# Shaping an antibody against a citrus leucine-rich repeat protein

A phenylalanine ringed by antibody side chains marks this site on the target, a leucine-rich repeat-containing N-terminal plant-type domain-containing protein from Citrus unshiu. Every structure and binding effect here is predicted by computer, not measured at the bench.

Target, possibly one domain of the protein: MSSILDIRLTNNRLSGELPKNICNYLPYLKALFLDKNMLHGKIPSALSKCKQLQQLNLQFNNLSGAIPKEIGNLTMLKGIYLEYNKLHSEIPHEIANLRI

Starting antibody Fv: VH: QVQLQESGPGLVKPSETLSLTCTVSGGSISSSNYLWGWIRQPPGKGLEWIGSILDPEHTYYNPSLKSRVTISVDTSKNQFSLKMNSMTAADTAVYYCARADLGYDVIISVGPSPSFGYWGQGTLVTVSS VL: QSALTQPPSVSGAPGQRVAISCTGSSANSGYIPIAHWYQQLPRTAPKLLIYGNDKRPSGVPDRFSGSQSGTSASLVITGLQPEDEADYFCQSGDSKINAEVFGTGTKVTVL

Folding the sequences together gives this model.
């Protein structure tokens, strides 16, 4: 397992899907910035396993499907940015109740 | 301070393609920190958003116009452009370019509406035979 | 997709208060999560007046204020001045299709 705290790959022309197992390899991750790329597929519910996550930025991609309600389990989140994707627009109640 | 200026023809014949350019000064398009938009206003009527571009991979269009609109960026000239095919009299309007600010002041930002803080002076495009 | 609905016109005497509503259509479930407001003086480009429901850009007088409640947003002008005679547009977005939507516009007349 890695001790990496931050991933910042903003505007890198990344394609493909978010790995479901990213939190298995990066359990201490505090910031994940993958914004302004060409990622597709769904936001994995397993992102909730990154218990230390404070910042999640996935805006400006081609992500699809619903926002997983399990993201609401990330009680350390201070910022979540998901706009300009192809997501279903309803914000799960569990996420809307996160207050930072 | 950023300034925007539209340029292009004021008269377009029916069925032809409109081509407009917005020149940006006092700021850089290549930063990918802003959406660059086109908005139009028929004489005496309201505002209609045409589309916006962040960069070539992230371009967004009004669904009612999408089939005939292309927005592009030329970072070497610090310009962005609008092409609109198959013009009709209903497309007669003042065309504005604008810069949209992203809503980063919101902690949870799933679907913010960007605000257009900087506008060009507008250019009238008339569609007439 | 639908335009946001505004009254076509409102009027008031100098010093009075006017309010402009902006309501969502049934196509977007009537909800307006974040509203922006623009002032357009005759023969000029629109100018951002209120953003993020209630915030004023630098240089906008505090007699302009905004608010939002579920299915509607409101722009209020207190202490109405002759220079406030203009068209006013609200704007919001539809996140499902990444589209921006303007209101139908309101002409403010100062009597």
């Amino acid at each position: 397992m890695s001790s990496i705290l931050d991933i910042r790959l903003t505007n890198n022309r990344l394609s493909g899907e978010l790995p479901k197992n990213i939190c298995n390899y990066l359990p201490y991750l505090k910031a994940l910035f993958l914004d302004k790329n060409m990622l597709h597929g769904k936001i994995p519910s397993a992102l909730s396993k990154c218990k230390q996550l404070q910042q999640l930025n996935l805006q400006f991609n081609n992500l699809s499907g619903a926002i997983p309600k399990e993201i609401g389990n990330l009680t350390m989140l201070k910022g979540i940015y998901l706009e300009y994707n192809k997501l279903h627009s309803e914000i799960p109640h569990e996420i809307a109740n996160l207050r930072i | 301070q950023v300034q925007l200026q539209e340029s292009g023809p004021g008269l377009v014949k029916p069925s032809e393609t409109l081509s407009l350019t917005c020149t940006v000064s006092g700021g850089s398009i290549s930063s990918s920190n802003y959406l660059w938009g086109w908005i139009r206003q028929p004489p005496g009527k309201g505002l209609e958003w045409i589309g916006s571009i962040l960069d070539p991979e992230h371009t967004y269009y009004n669904p009612s116009l999408k089939s005939r609109v292309t927005i592009s960026v030329d970072t070497s000239k610090n310009q962005f452009s609008l092409k609109m095919n198959s013009m009709t009299a209903a497309d007669t309007a003042v065309y504005y370019c604008a810069r949209a600010d992203l809503g980063y002041d919101v902690i949870i930002s799933v679907g913010p509406s960007p605000s257009f803080g900087y506008w060009g002076q507008g250019t009238l495009v008339t569609v007439s035979s | 997709q639908s335009a946001l609905t505004q009254p076509p016109s409102v009027s008031g005497a100098p010093g009075q208060r006017v309010a402009i509503s902006c309501t969502g259509s049934s196509a977007n479930s009537g909800y307006i999560p974040i509203a922006h407001w623009y002032q357009q003086l005759p023969r000029t480009a629109p100018k951002l007046l209120i953003y993020g429901n209630d915030k004023r850009p630098s240089g906008v007088p505090d007699r302009f204020s905004g608010s939002q409640s579920g299915t509607s947003a409101s722009l209020v002008i207190t202490g109405l001045q002759p220079e406030d005679e203009a068209d006013y547009f609200c704007q919001s977005g539809d996140s499902k299709i990444n589209a921006e939507v303007f209101g139908t516009g309101t002409k403010v007349t100062v009597l």

H: and L: mark heavy- and light-chain residues, numbered sequentially along each chain; unprefixed residues belong to the target. Each trial is compared with the baseline, the best design so far.

## CDR-H3 and the hydrophobic patch

Q: In trial 1, H:V110I enlarges a valine touching I67, L82 and I91. Is the variant predicted to bind more tightly?

A: No, about as tightly, so the baseline stays. Isoleucine keeps only the I91 contact, and its extra carbon brings no apparent gain.

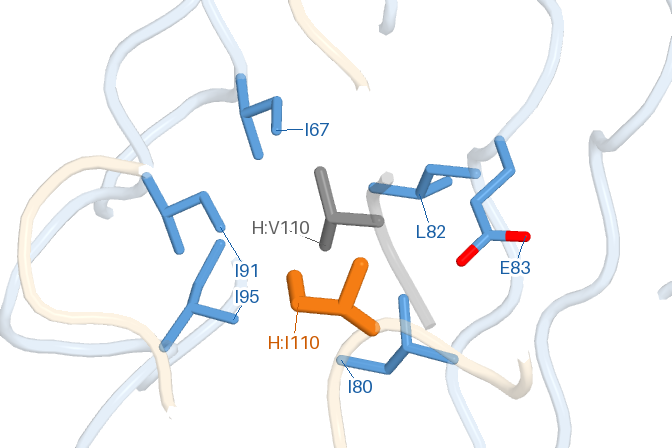
H:V110I near I67, L82 and I91, with the old side chain gray, the new one orange and target residues blue. Here and below, any dashes link polar atoms that lie close in one sampled model; a bond that most other predictions lack is treated as absent in the text.

## The ring around F60

Q: Trial 2 makes H:L54R in CDR-H2, where leucine rests against K36 and F60. Predict the consequence for target engagement.

A: Probably much weaker engagement. No reliable pose emerges. Arginine plausibly suffers from bringing positive charge near K36 and removing a hydrophobic partner of F60.

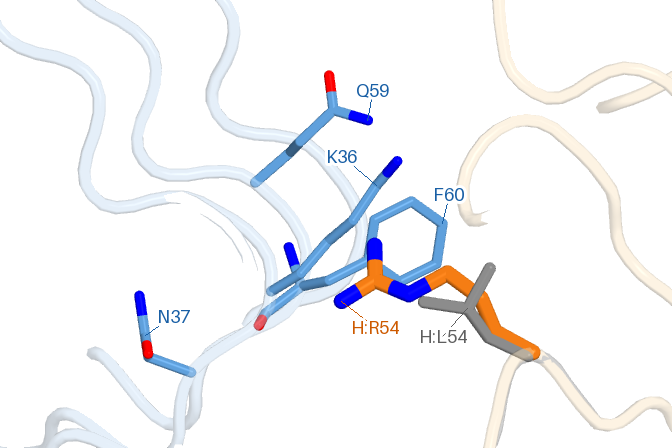
H:L54R, laid onto the earlier pose, beside K36 and F60.

Q: H:H58 touches K36, N37 and F60 and hydrogen-bonds to the backbone of the latter two. What happens to predicted binding with H:H58Q, trial 3?

A: It likely falls sharply, and the complex cannot be modelled with confidence. Glutamine can hydrogen-bond, but may not replace a rigid ring that bonds and packs at once.

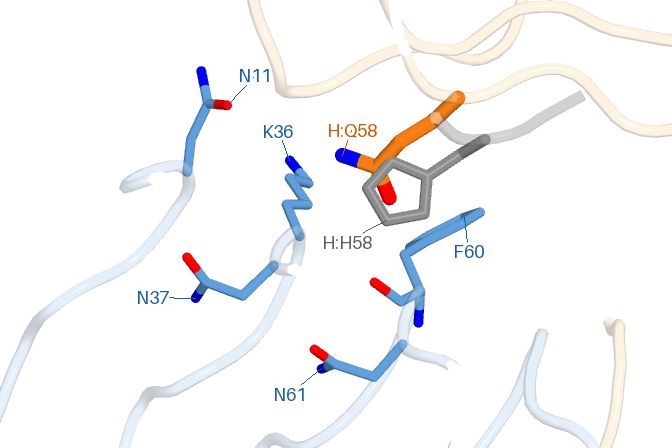
H:H58Q beside K36, N37 and F60.

Q: Trial 4 is H:L35I/D55V. The CDR-H1 leucine meets F60 and Y84, while the aspartate only grazes N11. What verdict would you give?

A: Very unfavourable; predicted binding drops steeply, leaving no trustworthy pose. Earlier branching at H:35 could spoil the aromatic contacts, or the aspartate could support CDR-H2. The trial cannot separate these possibilities.

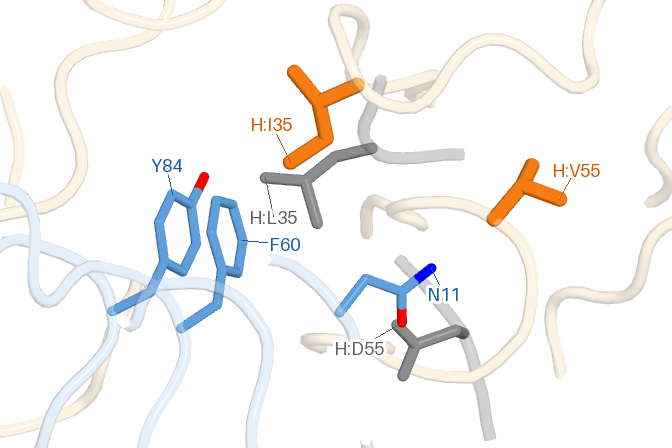
H:L35I/D55V with N11, F60 and Y84.

Q: H:Y60 lies against F60 and Y84. Does H:Y60V, trial 5, leave predicted binding intact?

A: No, it impairs it severely, and the binding position becomes uncertain. Valine is probably too short to bridge the two rings.

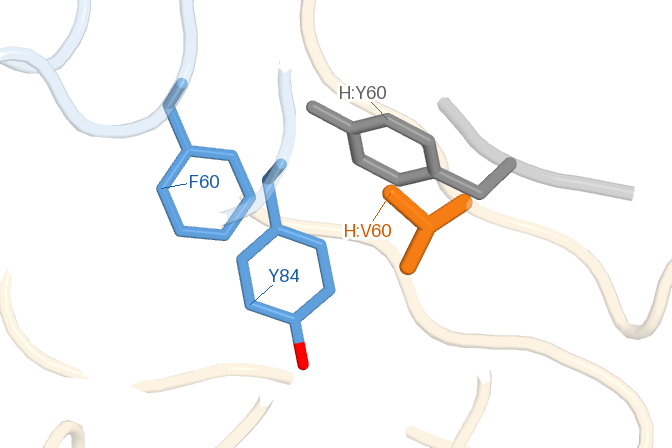
H:Y60V beside F60 and Y84.

## CDR-L3 and the loop around S89

Q: Trial 6 makes L:S95Y, replacing a serine that scarcely reaches S89. Is the variant predicted to bind more tightly?

A: Yes, more tightly, and it becomes the baseline. Tyrosine reaches I67 and I91 and hydrogen-bonds to the S89 backbone. A long aromatic side chain with a polar tip seems to suit hydrophobic surface bordered by accessible backbone.

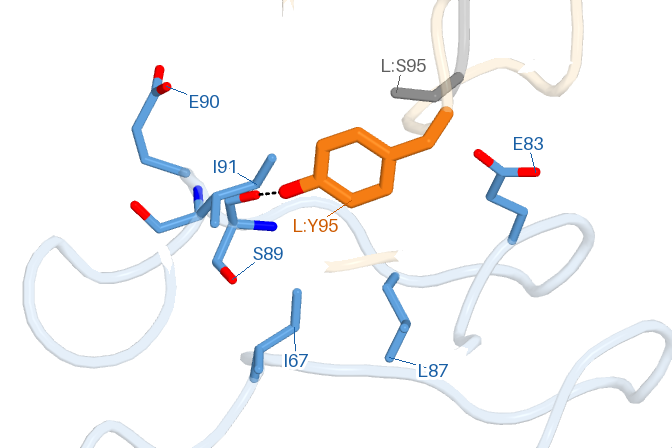
L:S95Y near I67, S89 and I91.

## The strand around I80 and the flanking contacts

Q: Trial 7 is H:L54V/V110I. The leucine touches K36 and F60; the valine, in this baseline, only I91. Predict the consequence for engagement.

A: Probably weaker engagement. H:V54 keeps both partners and H:I110 adds I67 and L82, but H:I108 loses L98. Since H:V110I alone was neutral earlier, shortening H:54 is the likelier cause, though it is not isolated.

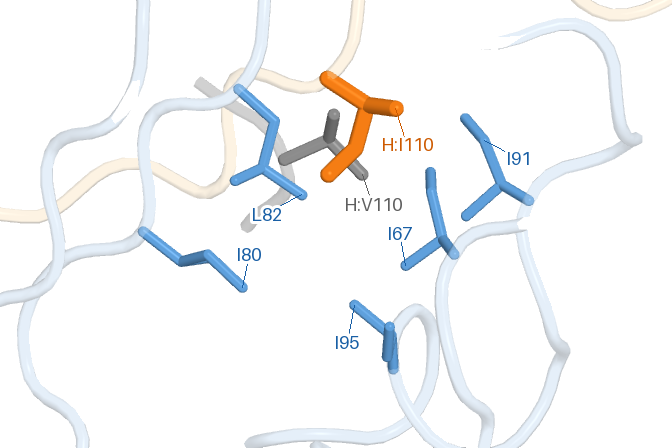
H:V110I near I67, L82 and I91.

Q: H:I107 now merely skims K78 through Y81. What happens to predicted binding with H:I107L, trial 8?

A: It likely stays put, as does the baseline. Leucine settles against K78, but this peripheral contact appears to add little.

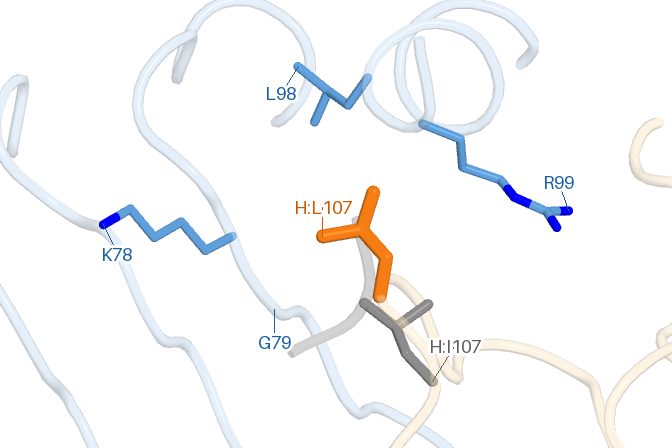
H:I107L beside K78 and G79.

Q: Trial 9 is H:I107P/S109R. The isoleucine skims K78 through Y81, and the serine hardly meets I80. What is your verdict?

A: Favourable; predicted binding goes up, and both replacements join the baseline. H:P107 touches I100 and pairs backbone to backbone with I80, while H:R109 pairs with I80 and L82, restoring bonds present in the starting design. The arginine also lies against Y81 and E83, forming a salt bridge with the latter. Proline may stiffen the loop while arginine complements the acid, but neither can be credited alone.

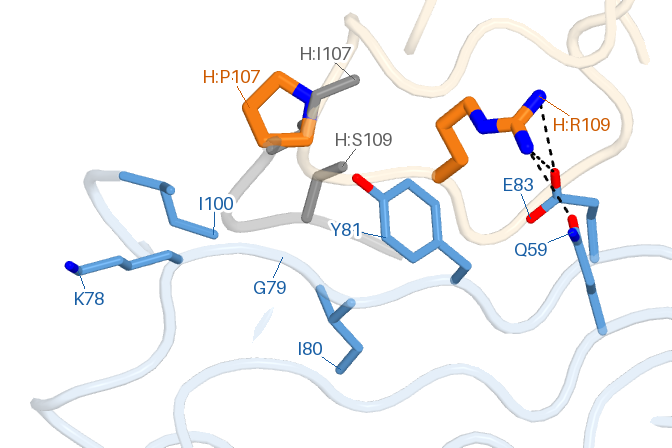
H:I107P/S109R along I80, Y81 and E83, with the old binder laid onto the new pose.

Q: H:L54 touches K36 and F60, and H:I108 touches I80, L98 and I100. Does H:L54V/I108L, trial 10, leave predicted binding intact?

A: No, it impairs it badly. H:V54 keeps its partners, while H:L108 trades L98 for Y81. H:S32 gains packing with K36, but H:Y104 loses Q59 and L:Y95 loses L87. Both trials containing H:L54V fare poorly, suggesting that valine fits less snugly, though H:I108L may contribute.

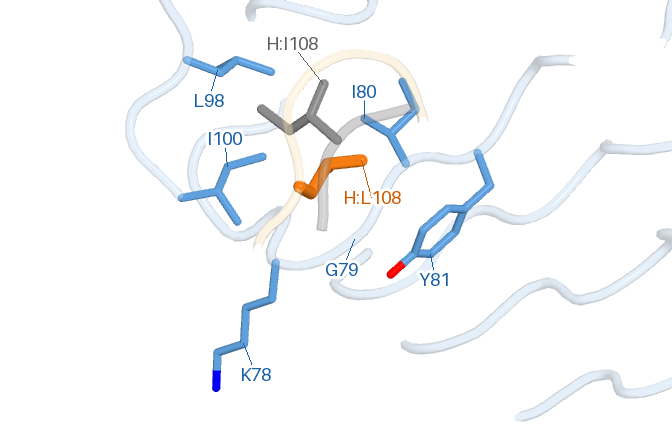
H:I108L among I80, Y81, L98 and I100.

Q: Trial 11 is H:S32D/P107R. The serine makes a backbone hydrogen bond to K36; the proline pairs with I80 and touches I100. Is tighter binding predicted?

A: No, the variant is expected to bind less tightly. These contacts survive, and H:D32 also leans on K36, without a salt bridge. H:Y104 again loses Q59, and L:Y95 loses L87. Giving up proline's rigidity might matter, but the cause is unresolved.

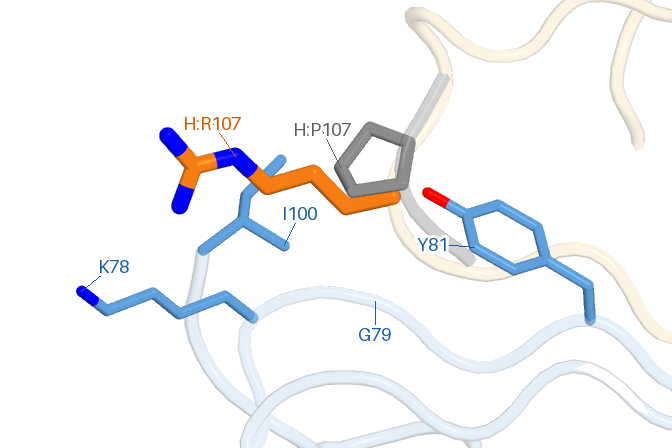
H:P107R near K78, Y81 and I100.

## Y84 and the surrounding surface

Q: Trial 12 is H:V110I/P114S. The valine touches I67 and I91 and pairs with the E83 backbone; the proline rests on Y84. Predict the consequence for engagement.

A: Probably stronger engagement, and both replacements enter the baseline. H:I110 gives up the backbone bond but adds I95, and H:S114 hydrogen-bonds to Y84, although L:N98 stops packing against that ring. H:V110I brought no gain earlier, so the benefit may come from serine, the combination or the remodelled loop.

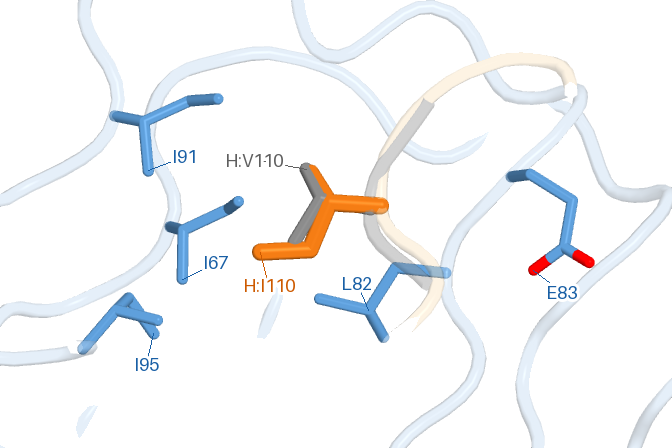
H:V110I near I67, I91 and I95.

Q: H:L54 touches K36 and F60, and H:S114 hydrogen-bonds to Y84. What happens to predicted binding with H:L54Y/S114V, trial 13?

A: It likely goes down steeply. H:Y54 loses F60, and H:V114, lacking a hydroxyl, only brushes E83 and Y84. H:R109 gains a backbone bond to E83, but H:S32 loses its bond to K36 and H:I110 loses I67. An oversized ring and a missing hydrogen bond are both plausible causes.

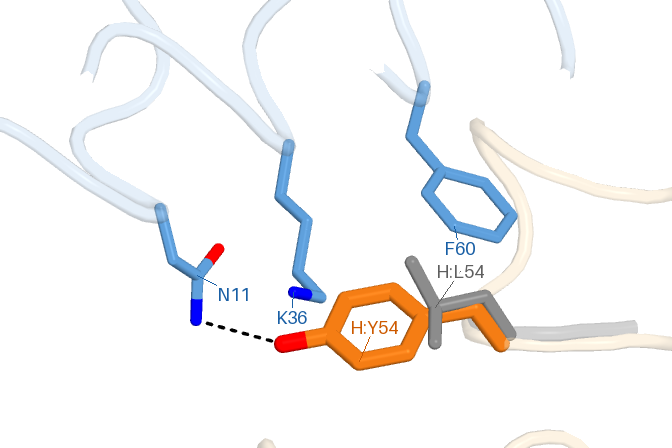
H:L54Y beside K36 and F60.

Q: Trial 14 is H:I110N/L:Y95I. The isoleucine touches I67, I91 and I95. The tyrosine contacts L87, H88 and I91 and hydrogen-bonds to the L87 and S89 backbone. What verdict would you give?

A: Unfavourable; predicted binding goes down. H:N110 retains only I91, and L:I95 just grazes L87 and S89. Either could be responsible: asparagine suits a hydrophobic patch poorly, and isoleucine lacks tyrosine's reach and hydroxyl.

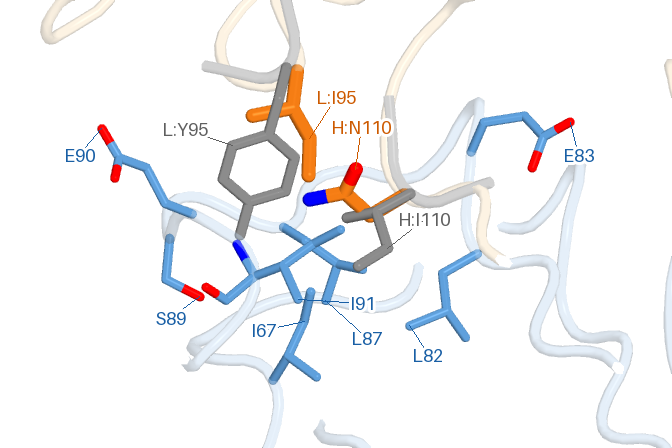
H:I110N/L:Y95I near I67, L87, S89 and I91.

Q: H:S113 barely reaches E83 and Y84, while L:Y95 bonds to L87 and S89 and touches H88 and I91. Does H:S113D/L:Y95S, trial 15, leave predicted binding intact?

A: No, it impairs it greatly. H:D113 puts negative charge near E83, and L:S95 makes only glancing contact. L:N98 regains Y84, but H:I110 loses I95. Repulsion probably compounds the reversal of trial 6.

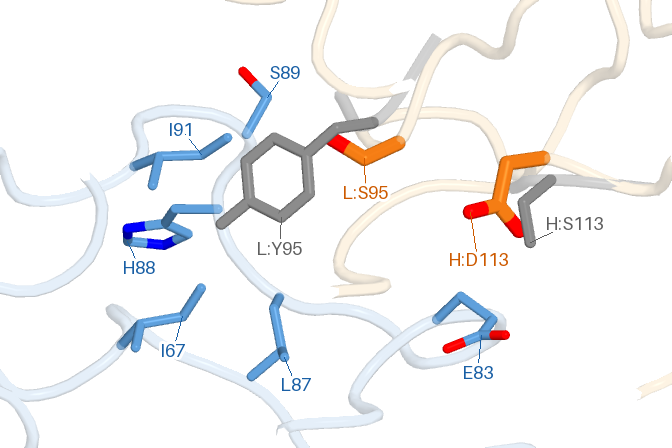
H:S113D/L:Y95S near E83, L87 and S89.

Q: Trial 16 is H:Y60F/L:Y95K. The heavy-chain tyrosine meets F60 and Y84; the light-chain one holds L87, H88, S89 and I91. Is tighter binding predicted?

A: No, the variant is expected to bind less tightly. H:F60 keeps both partners. L:K95 hydrogen-bonds to the L87 and H88 backbone and touches S89, but misses I91. H:I110 exchanges I67 and I95 for L82, and L:Y31 gains A96. Polar bonds alone may not replace the ring at L:95, though the missing H:60 hydroxyl could also matter.

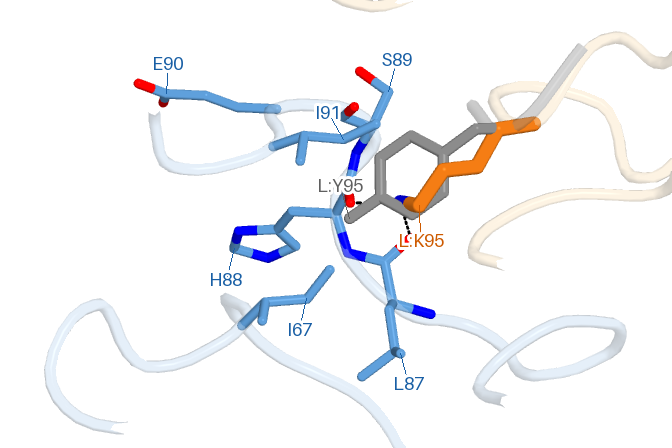
L:Y95K near L87, H88, S89 and I91.

Q: Trial 17 is H:P107L/P112I. The first proline pairs with I80 and touches I100; the second rests on Y84. Predict the consequence for engagement.

A: Probably much weaker engagement. The contacts do not explain it: all these persist, H:R109 gains a backbone bond to E83, and H:I110 adds L82. Removing two prolines may make the bound shape of CDR-H3 costlier to adopt.

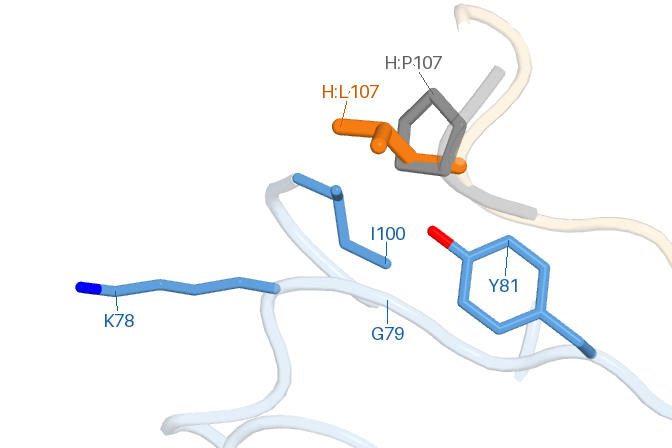
H:P107L near K78, Y81 and I100.

Q: H:L35 touches F60 and Y84, while H:Y104 lies loosely near D35, K36, N57, Q59 and Y81. What happens to predicted binding with H:L35M/Y104F, trial 18?

A: It likely drops sharply. H:M35 keeps both partners, H:F104 meets Y81 and L:N98 regains Y84, while H:I110 loses I95. These shifts hardly account for so large a fall. Leucine's shape at H:35 may matter, as trial 4 also hints, or the tyrosine hydroxyl may suit its polar surroundings.

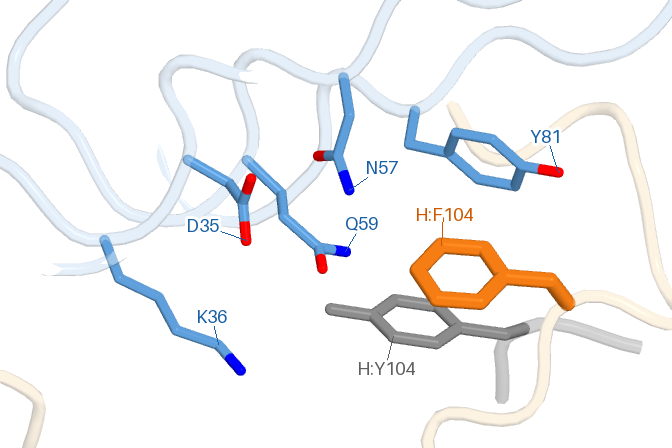
H:Y104F near D35, Q59 and Y81.

## The assembled interface

The best design comes from trial 12 and carries H:I107P/S109R/V110I/P114S and L:S95Y. It is predicted to bind far better than the start, with a confidently modelled interface.

Final sequence: VH: QVQLQESGPGLVKPSETLSLTCTVSGGSISSSNYLWGWIRQPPGKGLEWIGSILDPEHTYYNPSLKSRVTISVDTSKNQFSLKMNSMTAADTAVYYCARADLGYDVPIRIGPSSSFGYWGQGTLVTVSS VL: QSALTQPPSVSGAPGQRVAISCTGSSANSGYIPIAHWYQQLPRTAPKLLIYGNDKRPSGVPDRFSGSQSGTSASLVITGLQPEDEADYFCQSGDYKINAEVFGTGTKVTVL

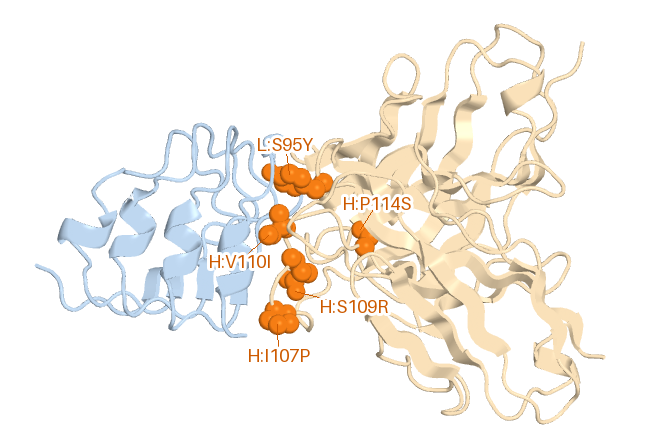
The final complex, with the target pale blue, the binder pale orange and side chains that differ from the start as orange spheres.

## What this target wants

Around F60 and Y84, the predictions favor keeping leucines at H:35 and H:54, histidine at H:58 and tyrosine at H:60. Y84 also takes hydrogen bonds from H:S114 and L:E100.

Along I80 through E83, they favor backbone pairing by CDR-H3, with prolines at H:107 and H:112, isoleucine at H:108 and arginine at H:109 facing E83. The patch of I67, I91 and I95 suits a branched hydrophobic residue at H:110. Beside it, tyrosine at L:95 supplies both packing and backbone hydrogen bonds, and is the only replacement predicted to help on its own.

The predictions argue against reshaping the side chains around F60, placing like charges near K36 or E83, making H:110 polar, and removing the L:95 ring or both prolines. Several of these cautions rest on paired replacements, so the share of each position remains uncertain.